User: What is the target, and where does the binder sit on it?

Model: The target is a DUF3168 domain-containing protein, possibly just one domain of it. The site is a patch of strands bordered by loops, with aromatic, aliphatic and charged side chains. The binder is a helical minibinder of 69 residues.

User: The target sequence is: MDPQQEIFTELRARLLRLFPNSVYDGALPDASTPYPFLYLGESTADDDANKSAVFGEVTQSVHVWMADVKKRGTLSSMMLDVKKVARAINRTKNFQWQVSGIHQTILPDKTTKTPLLHGVVEMTFSFS

The starting binder is: SLLERVIERFARKGSTFPAQMLKRRLGAETPSTSQRIELLESQRLGFPKKDRPLVDEVIAELKEIRARQ

A model of the two together, with the target as the first chain:
Amino acid sequence: MDPQQEIFTELRARLLRLFPNSVYDGALPDASTPYPFLYLGESTADDDANKSAVFGEVTQSVHVWMADVKKRGTLSSMMLDVKKVARAINRTKNFQWQVSGIHQTILPDKTTKTPLLHGVVEMTFSFS
Amino acid sequence: SLLERVIERFARKGSTFPAQMLKRRLGAETPSTSQRIELLESQRLGFPKKDRPLVDEVIAELKEIRARQ
């Protein structure tokens, strides 16, 4: 099984349990989609085949859009929940996992009629 | 149209998220060149790092186009 697919599937499932009906992937959802929502963005996988084993990393982003710019604390709490979910993933069917890095940012998004907050959580998962 | 060509340029380079953002936010409207620039600039840090050099190139090209309008 592809480790990139295994971690994506596990992360998606856990996020949907925490944020029902609010997690998207693939194509961005249409403009009528209620806020807040989460979007699993692009990921990259790097296999690091060493002398005795295959180790690697998968970097996966999660985006969160919030419709009320005064709710920065609520957005921060949602982003914290994403990180907690990711850190709890220690094993999938074929691999063991550990979060080895997280980068996050919050961007104002004034490209819509009503301004948004756009949170980005980029997580690196090491596997073995 | 200009928007379609910009979207296609991102797609040819495998930069699906910037293309999707442009399409989602601007595709159903008649956006100005300034609106395209604003979207790309304001959301730059939300795009994958691999895409940011191309995003910067597209921004520069759009700014040249705007200067001639």
């Amino acid at each position: 099984m592809d480790p990139q697919q295994e971690i994506f599937t596990e992360l998606r499932a856990r996020l949907l349990r925490l944020f029902p009906n609010s997690v998207y992937d693939g194509a961005l959802p249409d403009a009528s989609t209620p806020y807040p929502f989460l979007y699993l963005g692009e990921s990259t996988a790097d296999d690091d085949a060493n002398k005795s084993a295959v180790f690697g990393e998968v970097t996966q982003s999660v985006h969160v859009w919030m419709a009320d710019v005064k709710k920065r604390g609520t957005l921060s709490s949602m982003m914290l929940d994403v990180k907690k979910v990711a850190r709890a993933i220690n094993r999938t069917k074929n691999f063991q996992w550990q979060v080895s890095g997280i980068h996050q940012t919050i961007l104002p998004d004034k490209t819509t009629k009503t301004p948004l907050l756009h949170g980005v959580v980029e997580m690196t998962f090491s596997f073995s | 149209s200009l928007l379609e060509r910009v979207i296609e340029r991102f797609a040819r380079k495998g930069s699906t998220f910037p293309a999707q953002m442009l399409k989602r936010r601007l595709g159903a409207e008649t956006p100005s060149t300034s609106q395209r620039i604003e979207l790309l600039e304001s959301q730059r840090l939300g795009f994958p790092k691999k895409d940011r050099p191309l995003v910067d190139e597209v921004i520069a090209e759009l700014k040249e186009i705007r200067a001639r309008q």

How do they fit together?

Model: All structures and outcomes here come from computation, not from measurement. In the binder's second helix, Phe17 rests against target Leu28, Tyr39, His63 and Trp65, with Met21 alongside. Binder Gln20 and Arg24 hydrogen bond to the target loop around Leu28, while Arg25 and Gln43 reach the loop around Asp109. Binder Pro48 and Lys50 lie by target Glu42. Each mutant alters the binder and is compared with the baseline, the best design so far.

User: What happens with glutamate 38 to arginine? The glutamate, in the third helix, just grazes target Lys110 and Thr111.

Model: Predicted affinity falls. The arginine finds no lasting contact, and among other shifts binder Lys50 loses its salt bridge to target Glu42. A positive charge near target Lys110 may be unwelcome.

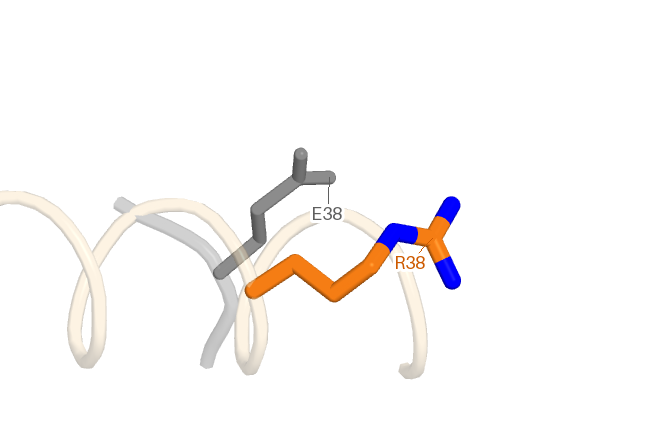
Glutamate 38 to arginine, with the old binder overlaid on the new pose, the old side chain gray and the new one orange; target residues, blue in these close-ups, are too distant to appear. Here and below, any dashes link polar atoms that lie close in one sampled model; only those that persist from model to model count as bonds in the text.

User: And arginine 36 to glutamine? It is in the same helix, with no consistent target contact.

Model: This mutant scores above the baseline and takes its place. The glutamine makes no consistent contact either, so the contacts don't explain the gain.

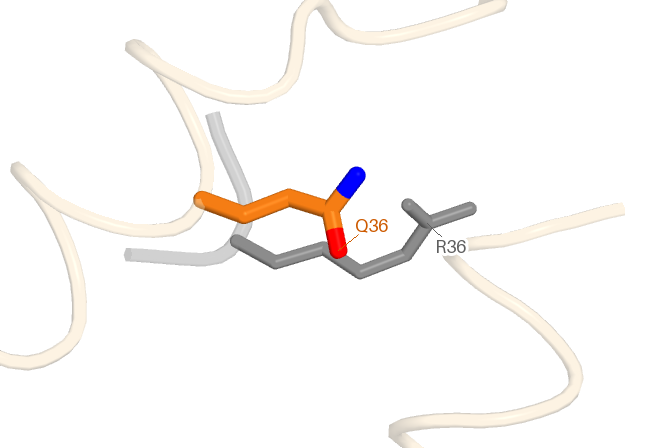
Arginine 36 to glutamine, with no target residue near enough to draw.

User: Serine 42, also in that helix, brushes target Leu107, Pro108 and Thr111. What about serine 42 to alanine?

Model: The modelled interface deteriorates. Alanine still skims Leu107 and Pro108 but not Thr111, and binder Arg24 loses target Tyr35 and Phe37. The hydroxyl may suit this polar edge, though it forms no steady hydrogen bond to the target.

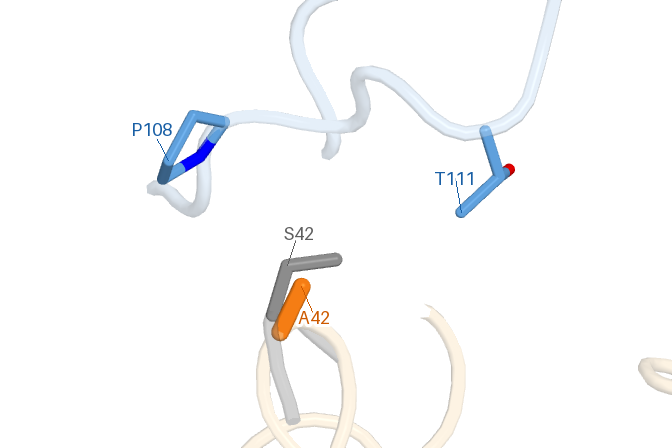
Serine 42 to alanine, beside target Pro108 and Thr111.

User: How does leucine 39 to isoleucine fare? This third-helix leucine leans on target Thr111.

Model: Predicted affinity is lower. Isoleucine keeps that contact, and binder Leu45 and Lys50 even gain packing, so the contacts give no clear cause. Isoleucine branches close to the backbone, which may suit the helix less well.

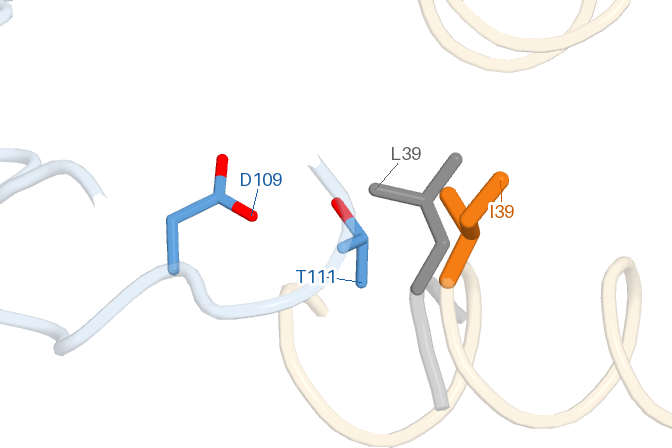
Leucine 39 to isoleucine, near target Asp109 and Thr111.

User: What about glutamate 61 to aspartate, in the fourth helix, where nothing holds on to the target?

Model: Predicted affinity rises, and the mutation is carried forward alongside Gln36. The aspartate keeps the charge and also stays clear of the target, leaving the reason unknown.

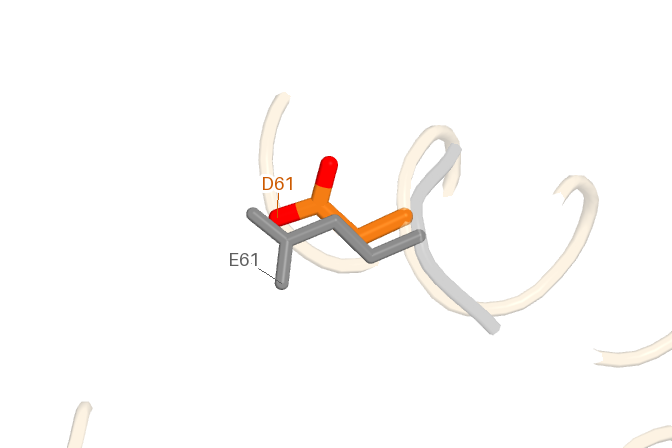
Glutamate 61 to aspartate, with no target residue in drawing range.

User: Proline 48 sits in a binder loop against target Glu42. What does proline 48 to phenylalanine do?

Model: It scores far below the baseline. The ring spreads over target Glu42, Ser43, Thr44, Thr59, Ser61 and Glu122, while binder Arg24 slips off target Phe37. That surface is polar and probably a poor home for a hydrophobic ring, and the loop also loses proline's stiffness.

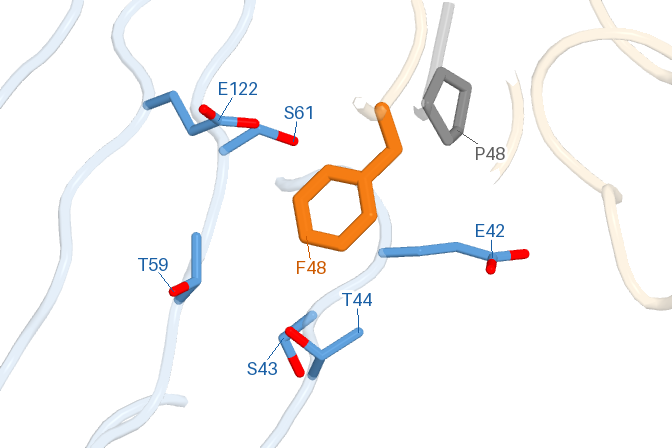
Proline 48 to phenylalanine, among target Glu42, Ser43, Thr44, Thr59, Ser61 and Glu122.

User: And serine 42 to isoleucine? In the baseline the serine lightly touches target Leu107 and Pro108.

Model: Predicted affinity falls. Isoleucine does settle against Pro108, to no benefit. Both the small and the larger nonpolar replacement do worse, which suggests that serine's polarity matters.

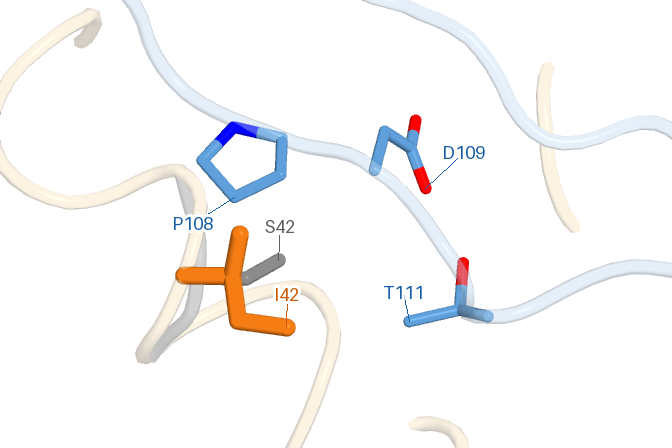
Serine 42 to isoleucine, next to target Pro108, Asp109 and Thr111.

User: Its neighbour, glutamine 43, hydrogen bonds to target His118 and the Pro108 backbone, and lies against Asp109. What about glutamine 43 to asparagine?

Model: The modelled interface deteriorates sharply. Asparagine only grazes Asp109 and His118, and the hydrogen bonds are gone. It has the same amide on a side chain one carbon shorter, so it probably cannot reach its partners.

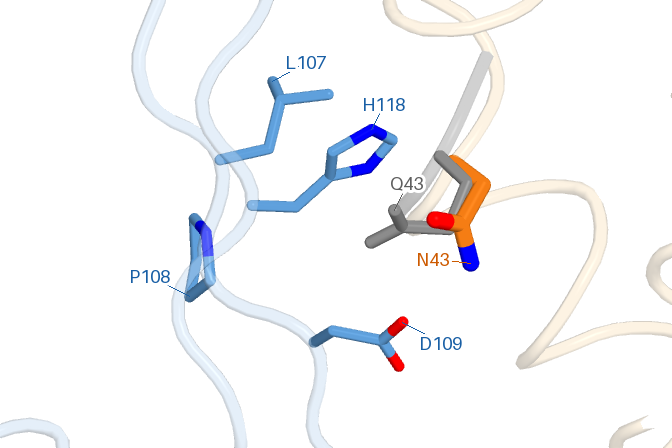
Glutamine 43 to asparagine, with target Leu107, Pro108, Asp109 and His118.

User: What comes of arginine 24 to tyrosine? The arginine lies against target Leu28 and Phe37 and hydrogen bonds to Tyr35 and the backbone of Pro29 and Asp30.

Model: Predicted affinity is essentially unchanged, so the arginine stays. Tyrosine keeps the packing and the bond to Tyr35 but gives up the backbone bonds. Binder Arg25 gains hydrogen bonds to target Asp109 and Thr112, while binder Phe17 and Gln20 lose some packing. These changes may roughly cancel.

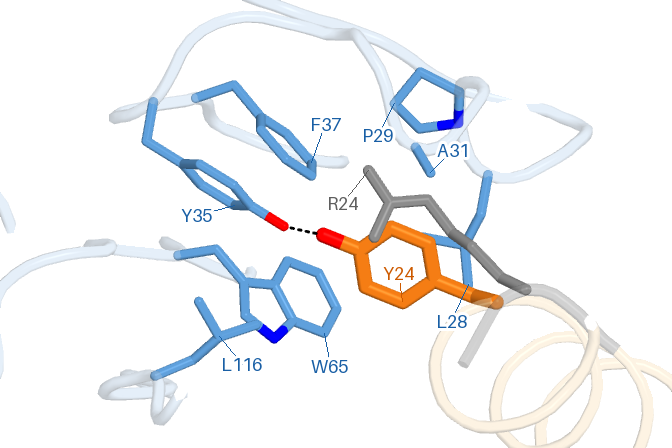
Arginine 24 to tyrosine, surrounded by target residues including Leu28, Pro29, Tyr35 and Phe37.

User: And arginine 24 to leucine, starting from those same contacts?

Model: That mutant scores below the baseline. Leucine rests on target Leu28 and Asp30 but leaves Phe37, and its side chain cannot hydrogen bond. Packing alone seems insufficient here.

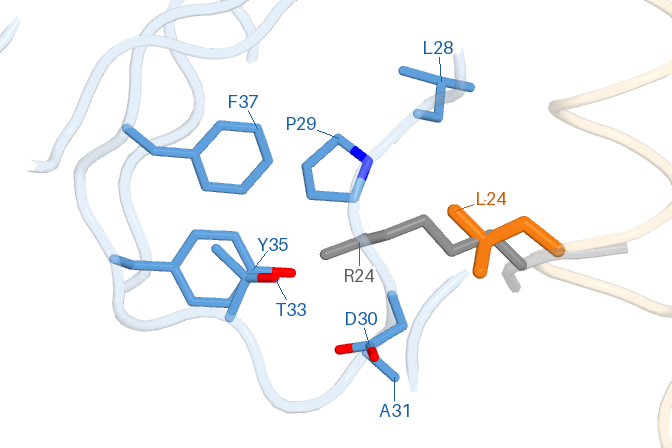
Arginine 24 to leucine, with target residues including Leu28, Asp30, Tyr35 and Phe37.

User: Lysine 49, in the fourth helix, makes glancing contact with target Glu122. What about lysine 49 to leucine?

Model: Predicted affinity is lower. Leucine has no lasting contact with the target. Even a loosely placed positive charge may help near this acidic residue.

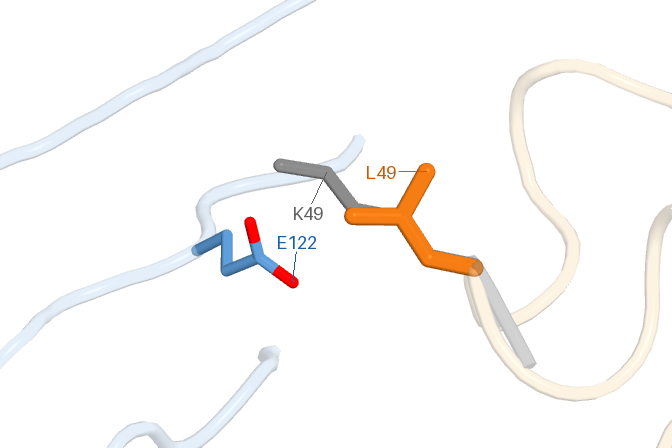
Lysine 49 to leucine, near target Glu122.

User: How about arginine 24 to asparagine, again replacing the residue that spans target Leu28, Pro29, Asp30, Tyr35 and Phe37?

Model: It scores about level with the baseline, which is retained. Asparagine keeps the Leu28 packing and the hydrogen bond to the Pro29 backbone. Elsewhere contacts are traded: binder Phe17 gains target His118, for example, while binder Gln43 loses its bond to it. Tyrosine and asparagine each keep a hydrogen bond and leucine does not, so bonding may matter more here than charge or size.

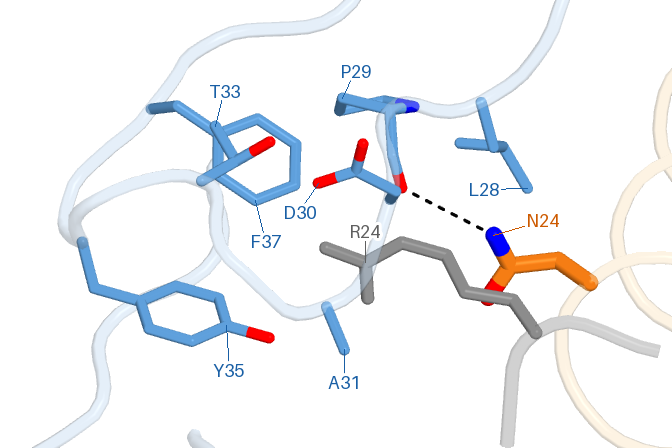
Arginine 24 to asparagine, with target residues including Leu28, Pro29, Asp30 and Tyr35.

User: Next door, arginine 25 forms a salt bridge with target Asp109 and lies against Thr112. What does arginine 25 to leucine do?

Model: Predicted affinity falls steeply. Leucine merely brushes target Trp65, Asp109, Thr112 and Leu116, and binder Arg24 comes off target Leu28. This polar loop probably needs the reach and charge that leucine lacks.

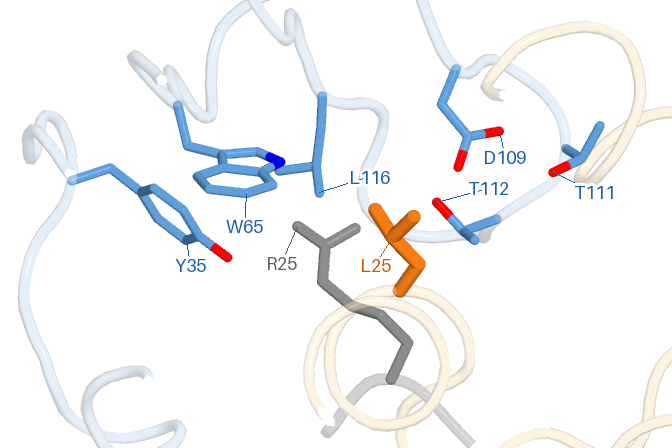
Arginine 25 to leucine, with target residues including Trp65, Asp109, Thr112 and Leu116.

User: What about proline 48 to tyrosine, at the loop position resting on target Glu42?

Model: The modelled interface deteriorates badly. Tyrosine makes only faint contact with target Glu42 and Glu122. Both aromatics do poorly, with a hydroxyl or without, and with extensive contact or little. That points to their bulk or to the loss of proline's backbone constraint.

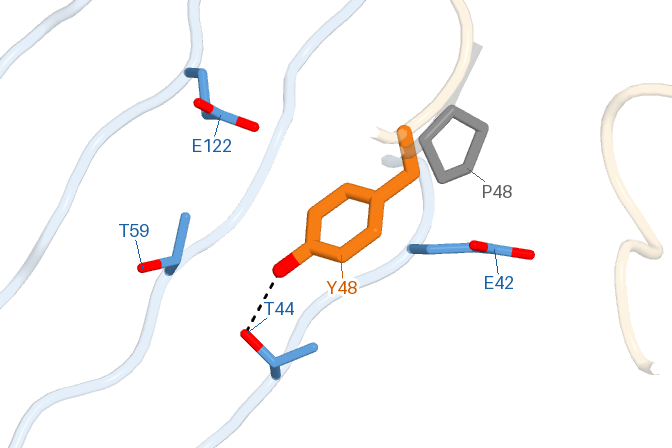
Proline 48 to tyrosine, near target Glu42, Thr44, Thr59 and Glu122.

User: And threonine 30 to aspartate, in a binder loop with no regular target contact?

Model: Predicted affinity is lower. The aspartate makes no regular contact either, so the interface offers no explanation.

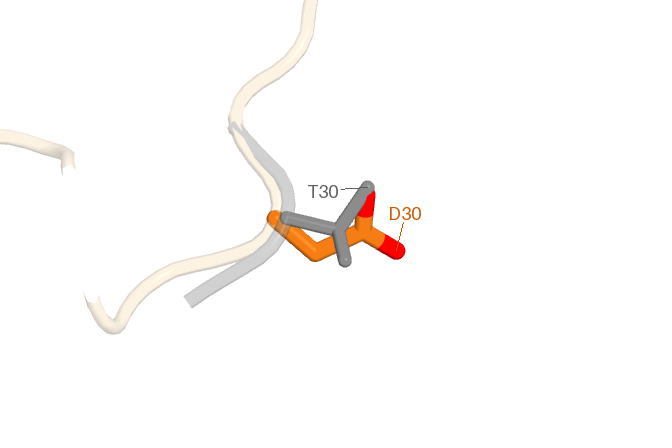
Threonine 30 to aspartate, with no target residue close enough to show.

User: Serine 15, in the loop before the second helix, has no steady partner on the target. What about serine 15 to alanine?

Model: The modelled interface improves, and Ala15 joins Gln36 and Asp61 in the baseline. Alanine gains no partner. It might influence how the helix carrying binder Phe17 begins, but the contacts do not show this.

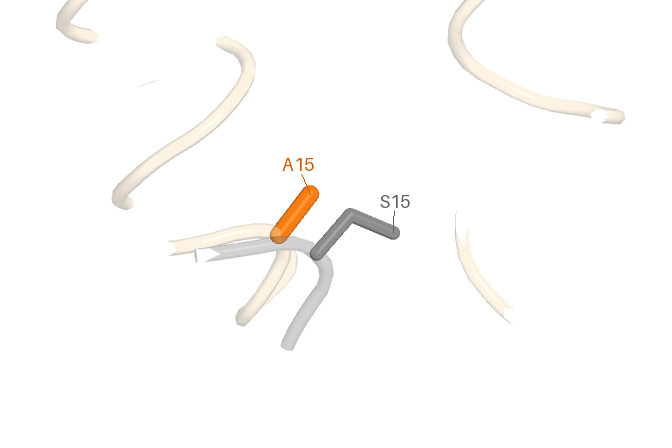
Serine 15 to alanine, with no target residue near enough to appear.

User: Glutamine 20 lies against target Ala27 and Leu28 and hydrogen bonds to the Leu28 backbone. What happens with glutamine 20 to phenylalanine?

Model: Predicted affinity is much lower. The ring contacts target Leu28, Pro29, Phe37 and Trp65, but the hydrogen bond is lost. Binder Arg24 also shifts from target Leu28 and Pro29 toward Ala31. Added hydrophobic contact apparently cannot replace the amide's hold on the loop.

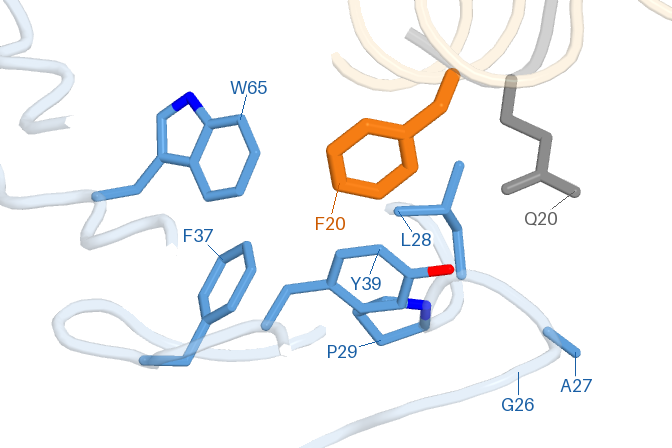
Glutamine 20 to phenylalanine, with target residues including Leu28, Pro29, Phe37 and Trp65.

User: And glutamine 20 to leucine, in that same spot against target Ala27 and Leu28?

Model: It scores far below the baseline. Leucine only skims target Gly26, Leu28 and Tyr39. Among other shifts, binder Arg24 loses target Tyr35 and Phe37. Leucine is close to glutamine in size, so the missing backbone hydrogen bond is the likelier cause for both replacements.

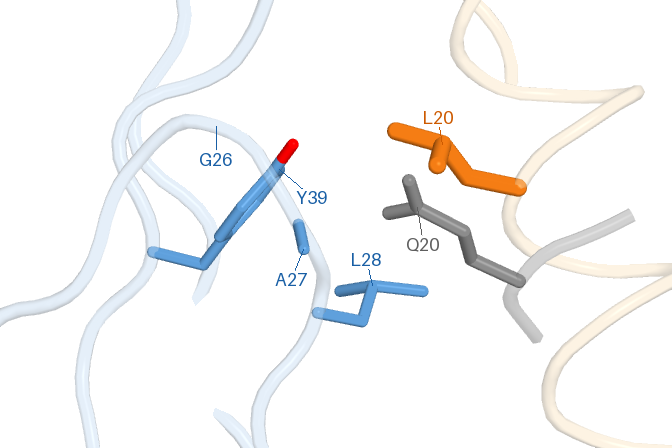
Glutamine 20 to leucine, beside target Gly26, Ala27, Leu28 and Tyr39.

User: What about glutamate 38 to tryptophan? In the current baseline the glutamate rests on target Thr111.

Model: Predicted affinity falls. Tryptophan hardly reaches Thr111. Binder Arg25 moves its hydrogen bond from target Thr111 to Thr112, and binder Gln43 loses its bond to the target's Leu107 backbone. Like arginine, tryptophan adds bulk and removes a negative charge near target Lys110, and either could be responsible.

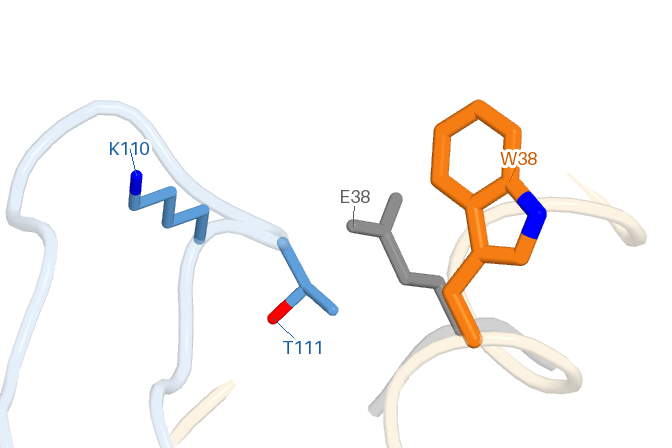
Glutamate 38 to tryptophan, near target Lys110 and Thr111.

User: Which design comes out best overall?

Model: The one combining serine 15 to alanine, arginine 36 to glutamine and glutamate 61 to aspartate. Its predicted affinity is far higher than the starting binder's, and its interface is modelled with confidence, although none of these mutations makes a steady target contact.

Its sequence is: SLLERVIERFARKGATFPAQMLKRRLGAETPSTSQQIELLESQRLGFPKKDRPLVDEVIADLKEIRARQ

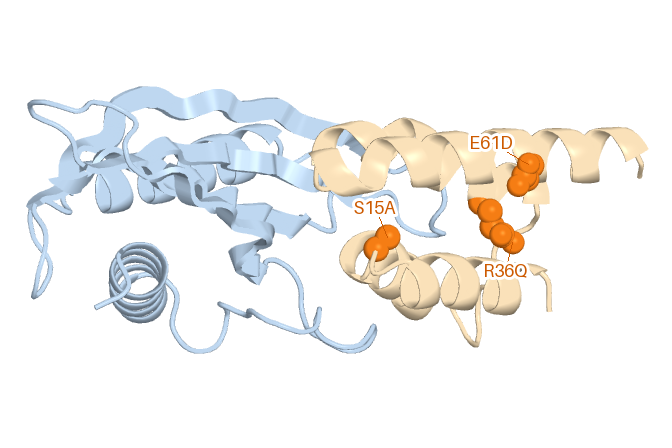
The final complex, with the target pale blue, the binder pale orange and the side chains that differ from the start as orange spheres.

User: So what does this target want from a binder?

Model: The predictions favor a hydrophobic centre flanked by well-placed polar side chains. Binder Phe17 and Met21 cover the patch around target Trp65 in the models, though no mutant tests them.

On one flank, binder position 20 favors glutamine, bonded to the target's Leu28 backbone. Position 24 accepts arginine, tyrosine or asparagine, all able to hydrogen bond. On the other flank, binder Arg25 supplies a long, charged side chain for the target loop from Asp109 to Thr112, and binder Gln43 has the length to reach target His118 and the Pro108 backbone. Around the rim, the predictions favor keeping binder Glu38, Leu39, Ser42, Pro48 and Lys49.

The largest predicted losses, and the clearest things to avoid, come from making binder positions 20 or 25 hydrophobic, shortening Gln43, or putting an aromatic ring at position 48. Small changes away from the interface are worth exploring, but extra contact is no gain in these models when it costs a well-placed hydrogen bond.